# Substitutions in a minibinder against the HTH-type transcriptional repressor FabR

The target was the HTH-type transcriptional repressor FabR from Paracoccaceae.

Target sequence: MSSLLTWLTERHPNVNAVDMAQKKATYHHGDLLVQIERIAWEKVRESGADNLSLRSCARDAGVDPAAVYRHFKSKDALLARLASKAFLELAQAMEAGEARFVEIDPKGALVQIGMAYIGYAVREPHIFQMMFDIAGRCKRDGIAGFVIEDRSAHGILVNAVERLQPTFDQDVHVFTLWSVVHGFAKLANSGLGPAPDDLEHLAHALCENVAELIR

Starting binder sequence: ESFREELNDTQDEAEALLDKAEAGEASDDEDEQLQKDAVFIYVMGDFGSSRTREVLRRYRELANR

Co-folded model of the target and the binder:
């Protein structure tokens, strides 16, 4: 039970197990889209996108597969929905990382954006792989279901670079920073990166080095 | 150079497709192309640009209808 549901369950100590089971079953059926997304998210986190199936999601949700197919016409449509969530979560992590620095230390803010990017990728290696694979496929093949949000990870990075008032090509700076943190994350997730105990330290040094390149 | 041209061309196309879709005149193929363009612009676009933000805002409003 998620922490969001915990604040709901701090209600009445008199609620017995039968009442809770009936309410849980009712909420699960009434929230099928949300339930399928939660199930699929955890399956991708644990086993990767290749192992996801709509039928197994339906089974875990306790519903007929036809009910799932009414919401998601394909596995890829479900994955597109999950990729949208992942890009929003990445943007939120980057915003949180820079928040204390943006007004007083713009270079430090950019370092923390890079740290948040790498941290998300290392904590969620299967989600990280999936989100970029699916976004690329959505662009190439037109997979329905990708939700465009009002904030983006790329936009946060662009703004952070702009705050440093660079005198050289800003696009090159943005691509340099993004490529370096993305490449570090991929190396770390492949097992070719630094040892786990060194990971945070080297990521921080990497982000500091790249931030110093912005002129 | 070629990336900036690709992004600009994609935004030009998305704007034309948005005009059609908002008027209810987009074909299924045009709706699909608009979606492809929107994803590329969202992941790779210059959010410092008011043009980019406006294209994506129009797309979000259309997608929510």
């Amino acid at each position: 039970m998620s922490s969001l549901l915990t604040w709901l369950t701090e209600r009445h100590p008199n609620v017995n197990a039968v009442d809770m089971a009936q309410k849980k079953a009712t909420y699960h059926h009434g929230d099928l889209l949300v339930q399928i997304e939660r199930i699929a998210w955890e399956k991708v986190r644990e086993s990767g996108a290749d192992n996801l199936s709509l039928r197994s999601c339906a089974r875990d949700a306790g519903v007929d597969p036809a009910a799932v197919y009414r919401h998601f016409k394909s596995k890829d449509a479900l994955l597109a929905r999950l990729a949208s969530k992942a890009f929003l979560e990445l943007a939120q992590a980057m915003e949180a990382g820079e928040a204390r620095f943006v007004e007083i230390d713009p270079k430090g803010a950019l370092v923390q954006i890079g740290m948040a990017y790498i941290g998300y990728a290392v904590r969620e290696p299967h989600i990280f792989q999936m989100m970029f694979d699916i976004a690329g496929r959505c662009k190439r093949d037109g997979i329905a279901g990708f939700v465009i949000e009002d904030r983006s990870a790329h936009g946060i990075l662009v703004n952070a670079v702009e705050r440093l008032q660079p005198t050289f090509d800003q696009d090159v700076h943005v691509f340099t920073l993004w490529s370096v943190v993305h490449g570090f994350a991929k190396l770390a997730n492949s097992g070719l990166g630094p040892a786990p105990d060194d990971l945070e330290h080297l990521a921080h040094a990497l982000c500091e080095n790249v931030a110093e390149l912005i002129r | 150079e070629s990336f900036r041209e690709e992004l600009n061309d994609t935004q030009d196309e998305a704007e034309a497709l948005l005009d059609k879709a908002e008027a209810g005149e987009a074909s299924d193929d045009e709706d699909e192309q608009l979606q492809k363009d929107a994803v590329f612009i969202y992941v790779m676009g210059d959010f410092g640009s008011s043009r980019t933000r406006e294209v994506l805002r129009r797309y979000r409003e259309l997608a929510n209808r």

All structures and effects on binding described here were computed, and none was measured.

## A38R

The first candidate placed arginine at Ala38, in the binder's second helix, where alanine only grazed the target's Ile148. Computed binding went down relative to the starting design, which remained the reference. No reliable bound arrangement emerged, but a long, charged side chain may be hard to accommodate beside a hydrophobic residue.

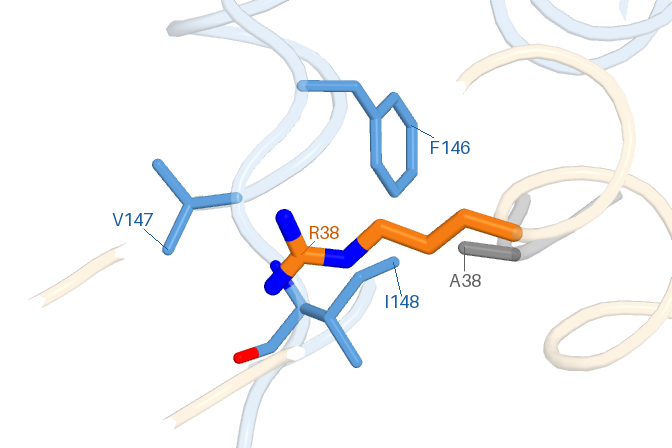
A38R overlaid on the earlier design's pose near target Phe146, Val147 and Ile148, with the old side chain gray, the new one orange and target residues blue. The close-ups each come from a single predicted structure, whose polar contacts are dashed; some don't hold up in repeat predictions, and the text doesn't count them.

## A38L+Y42W

Leucine at position 38 was combined with tryptophan one turn along the helix. There the binder's Tyr42 had rested against target Phe146, Ile148, Glu149 and Ser152 and hydrogen-bonded to the backbone of Arg151. The pair was computed to be unfavorable, and the binder could not be placed with confidence. Both substitutions added bulk and one removed a hydroxyl, so crowding or a lost hydrogen bond could have been responsible.

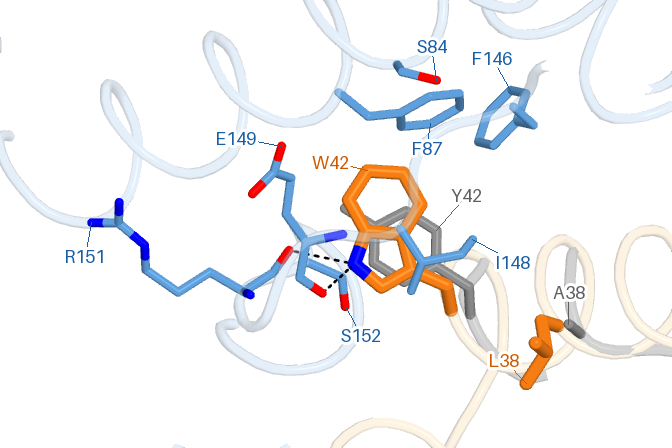
A38L+Y42W with target residues including Phe146, Ile148, Arg151 and Ser152.

## Y42D+G48H

The same tyrosine became aspartate, while histidine replaced Gly48, a binder loop residue in faint contact with target Val158, Asn159 and Glu162. This candidate was a poorer predicted binder, with no dependable pose. Aspartate would give up the ring's packing and bring a negative charge near target Glu149, although the loop substitution may also have contributed.

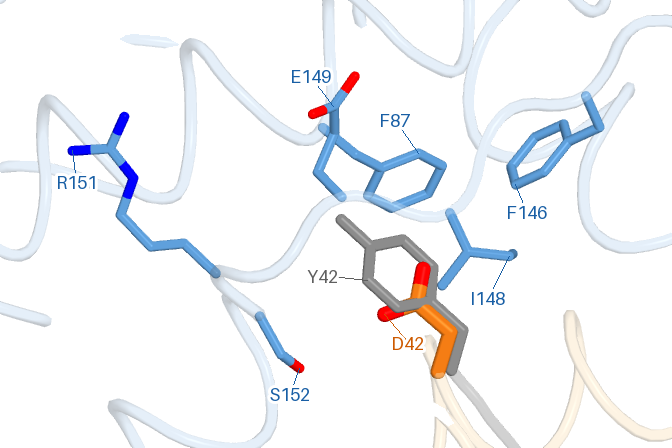
Y42D with target residues including Phe146, Ile148, Glu149 and Arg151.

## K36A

Lys36, in the binder's second helix, lay along target residues Lys139 to Gly142 and hydrogen-bonded to the backbone of Arg140. Shortening it to alanine was expected to hurt. Alanine cannot make that bond, but the bound geometry was too uncertain to establish a cause.

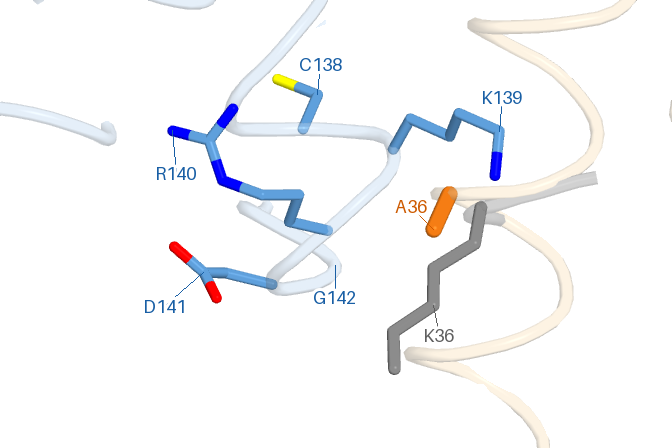
K36A beside target Cys138 to Gly142.

## F47T

Threonine replaced Phe47, a binder loop residue that covered target Ser152 and Gly155. Computed binding was essentially unchanged, and phenylalanine was retained. The threonine hydrogen-bonded to Ser152, suggesting that a small polar contact could compensate for aromatic packing here.

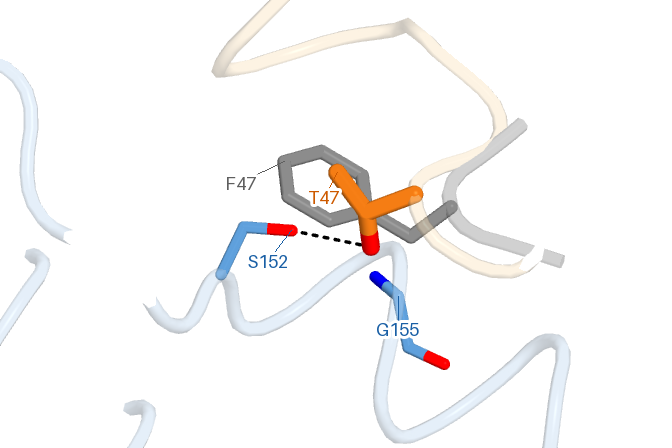
F47T with target Ser152 and Gly155.

## V43L

Val43, in the binder's second helix, touched target Phe87 and was lengthened to leucine. The candidate came out ahead in the prediction and became the reference. Leucine kept the Phe87 contact and reached target Ala135, while the binder's Tyr42 gained a backbone hydrogen bond to Ser152. The longer aliphatic side chain probably filled this hydrophobic site more completely.

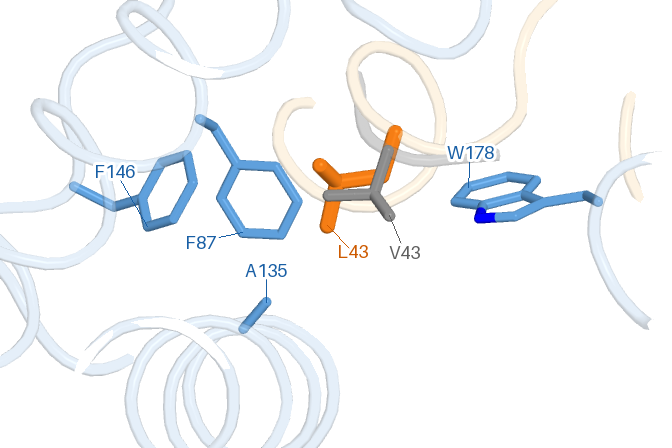
V43L with target Phe87, Ala135, Phe146 and Trp178.

## L56F

In the binder's third helix, Leu56 leaned on target Ile148. Exchanging it for phenylalanine was computed to be unfavorable. The ring still met Ile148, but the binder's Tyr42 lost its bond to Ser152 and its Arg60 no longer packed against Glu149. The added bulk seemed to disturb neighboring contacts without finding new partners.

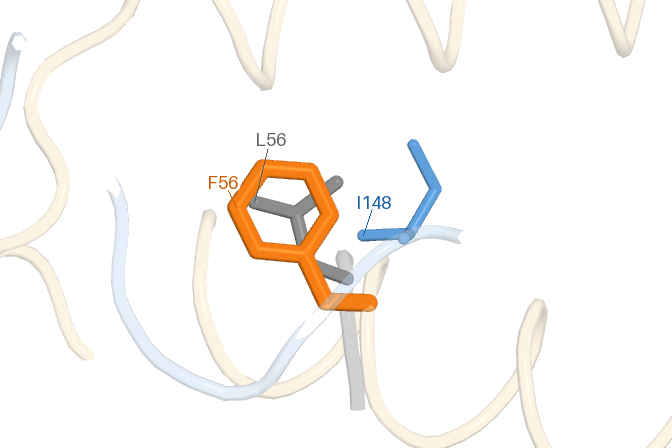
L56F beside target Ile148.

## L43Y

Tyrosine was next tried at the binder's Leu43, which sat against target Phe87 and Ala135. Computed binding went down. Tyrosine kept both partners, reached Phe146 and made a backbone hydrogen bond to His154, and the binder's Gln35 picked up contact with Gly142. However, the binder's Val39 lost its contact with Phe146. The rigid, hydroxyl-bearing ring may have displaced a neighbor, offsetting its additional contacts.

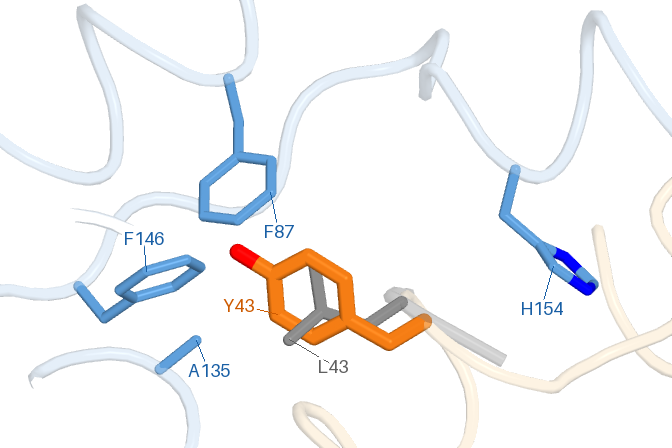
L43Y with target Phe87, Ala135, Phe146 and His154.

## E32M+L43Q

Glutamine replaced the same leucine, and methionine replaced Glu32, which brushed target Asp141 and Gly142 from the binder's second helix. The combination came out behind in the prediction. Met32 settled against Gly142, while Gln43 kept Phe87 but lost Ala135. A polar amide in a hydrophobic site was a plausible cause, though neither substitution was tested alone.

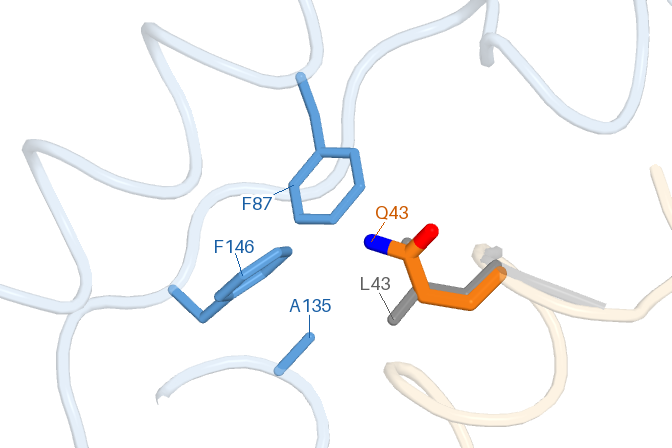
L43Q with target Phe87, Ala135 and Phe146.

## K36G

The binder's Lys36, still lying along target Lys139 to Gly142 and bonded to the Arg140 backbone, was changed to glycine. The result was a better predicted binder and was adopted as the reference. Glycine only skimmed target Cys138, Lys139 and Gly142. The binder's Gln35 now packed against Gly142 and Ala144 but lost its hydrogen bond to the Ile143 backbone, and Tyr42 lost its bond to Ser152.

Removing the side chain may have let the helix settle differently against the target loop. The contacts did not explain why alanine had fared differently, and that candidate also lacked V43L.

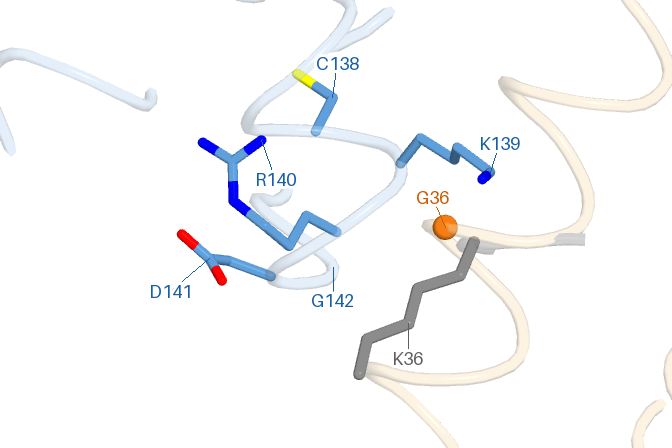
K36G beside target Cys138 to Gly142.

## F40Y+F47P+L56F

This candidate altered the binder's Phe40, which lay against target Lys139; Phe47, now against Arg151 and Ser152; and Leu56, against Ile148. Together the substitutions were expected to hurt. Tyr40 and Phe56 kept the old partners, whereas Pro47 shifted to Gly155 and Val158. The binder's Arg60 exchanged its packing on Asp150 and its bond to the Glu149 backbone for a salt bridge with Asp150, and its Phe3 gained contact with Asp171. L56F was a likely contributor given its earlier result, but the other substitutions could not be cleared.

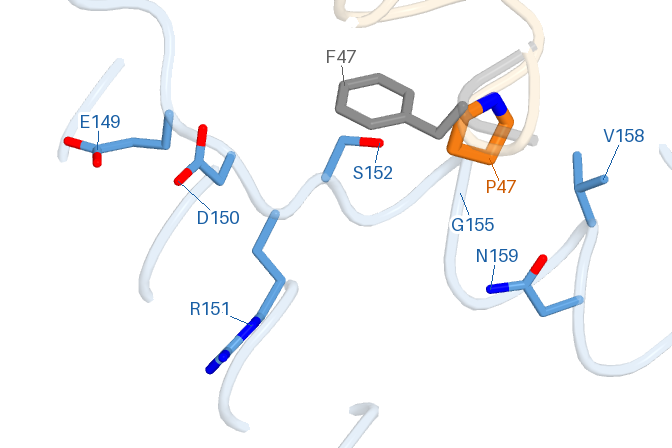
F47P with target residues including Arg151, Ser152, Gly155 and Val158.

## Q35R+S50P

Arginine replaced the binder's Gln35, which packed against target Gly142 and Ala144 and bonded to the Ala144 backbone. Proline replaced Ser50, a third-helix residue with no persistent target contact. Computed binding went up, and both were carried forward. Arg35 preserved the packing and bonded instead to the Gly142 backbone, while Pro50 stayed clear of the target. Arginine is well suited to donating hydrogen bonds to exposed carbonyls, and proline may have stabilized the start of the helix, but their contributions were not separated.

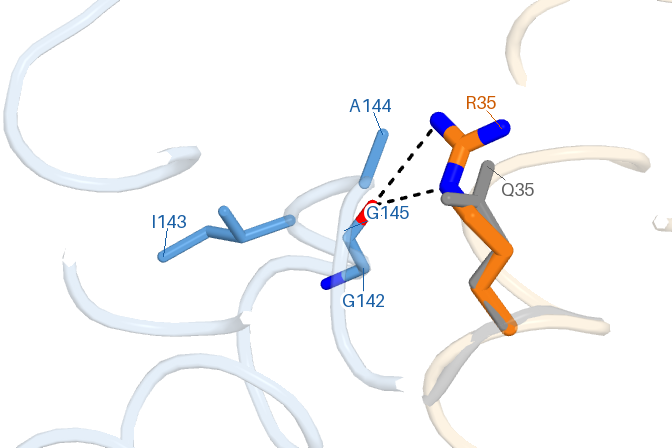
Q35R beside target Gly142 to Gly145.

## E1Q+E32T+M44L

The binder's Glu1 had no lasting contact, Glu32 lightly touched target Asp141 and Gly142, and Met44, in the second helix, packed against Phe175 and Trp178. Changing them to glutamine, threonine and leucine, respectively, was computed to be favorable and produced a new reference. Gln1 remained free, Thr32 rested on Gly142, and Leu44 kept both aromatic partners. The binder's Phe3 also gained contact with Asp171, and its Val39 with Lys139. Removing a negative charge near Asp141 may have helped, although this candidate could not assign the credit.

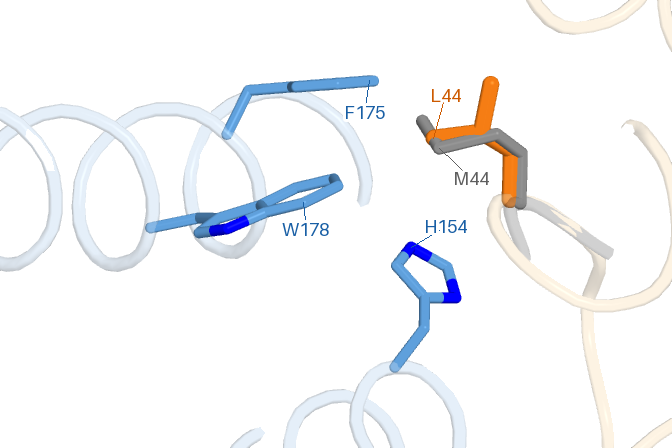
M44L with target His154, Phe175 and Trp178.

## L44M

The binder's Leu44, against target Phe175 and Trp178, was returned to methionine. The prediction was about level, so leucine stayed. Methionine met the same rings. The recent Phe3 and Val39 contacts disappeared, while the binder's Tyr42 regained its bond to Ser152 and its Leu43 reached Phe146. Either hydrophobic side chain apparently sufficed, implying that the preceding gain came mainly from E1Q, E32T or both.

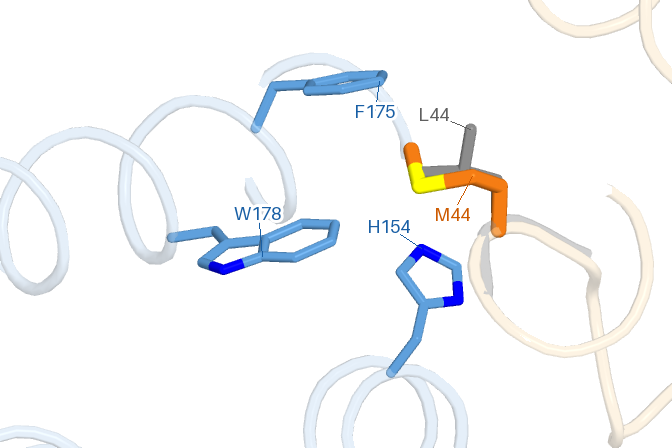
L44M with target His154, Phe175 and Trp178.

## S49P+L56F

Proline replaced Ser49, a binder loop residue without a stable target contact, and phenylalanine again replaced Leu56 beside target Ile148. The candidate came out far behind in the prediction, with no trustworthy pose. Every candidate carrying L56F had lost ground, and a proline directly before Pro50 may additionally have strained the turn into the third helix.

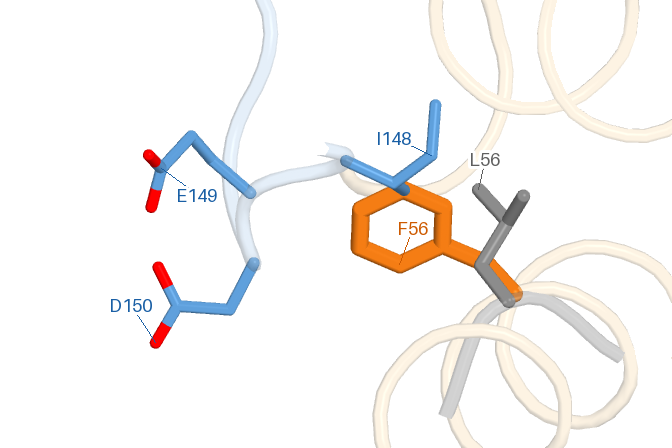
L56F overlaid on the earlier design's pose near target Ile148, Glu149 and Asp150.

## The final design

The best design carried E1Q+E32T+Q35R+K36G+V43L+M44L+S50P. It was a far better predicted binder than the starting design, and its interface was modelled with confidence.

Final binder sequence: QSFREELNDTQDEAEALLDKAEAGEASDDEDTQLRGDAVFIYLLGDFGSPRTREVLRRYRELANR

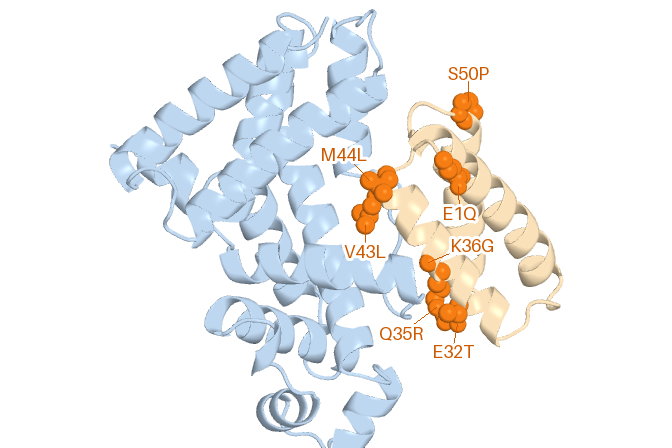
The final complex, with the target pale blue, the binder pale orange and side chains that differ from the start shown as orange spheres.

## What the predictions favored against FabR

The predictions favored a largely hydrophobic second helix. On the binder, this meant leucine at 43 against target Phe87, leucine or methionine at 44 against Phe175 and Trp178, and Val39 and Phe40 near Lys139. Tyr42 combined packing on Phe146 and Ile148 with a hydrogen bond to the Arg151 backbone. Beside target Gly142, the preferred design had glycine at 36, with threonine at 32 and arginine at 35, though those two were only tested in combinations.

The binder's Leu56, Tyr59 and Arg60 gathered around target Ile148, with Arg60 also bonded to the Glu149 backbone. Its Arg4 formed a salt bridge with Asp171, Phe3 touched Phe175, and the Gly45 backbone bonded to His154. Apart from Leu56, these positions were never varied. Position 47 accepted either phenylalanine or threonine.

The predictions argued against arginine at binder position 38, alanine at 36, tyrosine at 43 and phenylalanine at 56. With less certainty, because other substitutions accompanied them, they also disfavored leucine at 38, replacement of Tyr42, glutamine at 43 and proline at 47 or 49.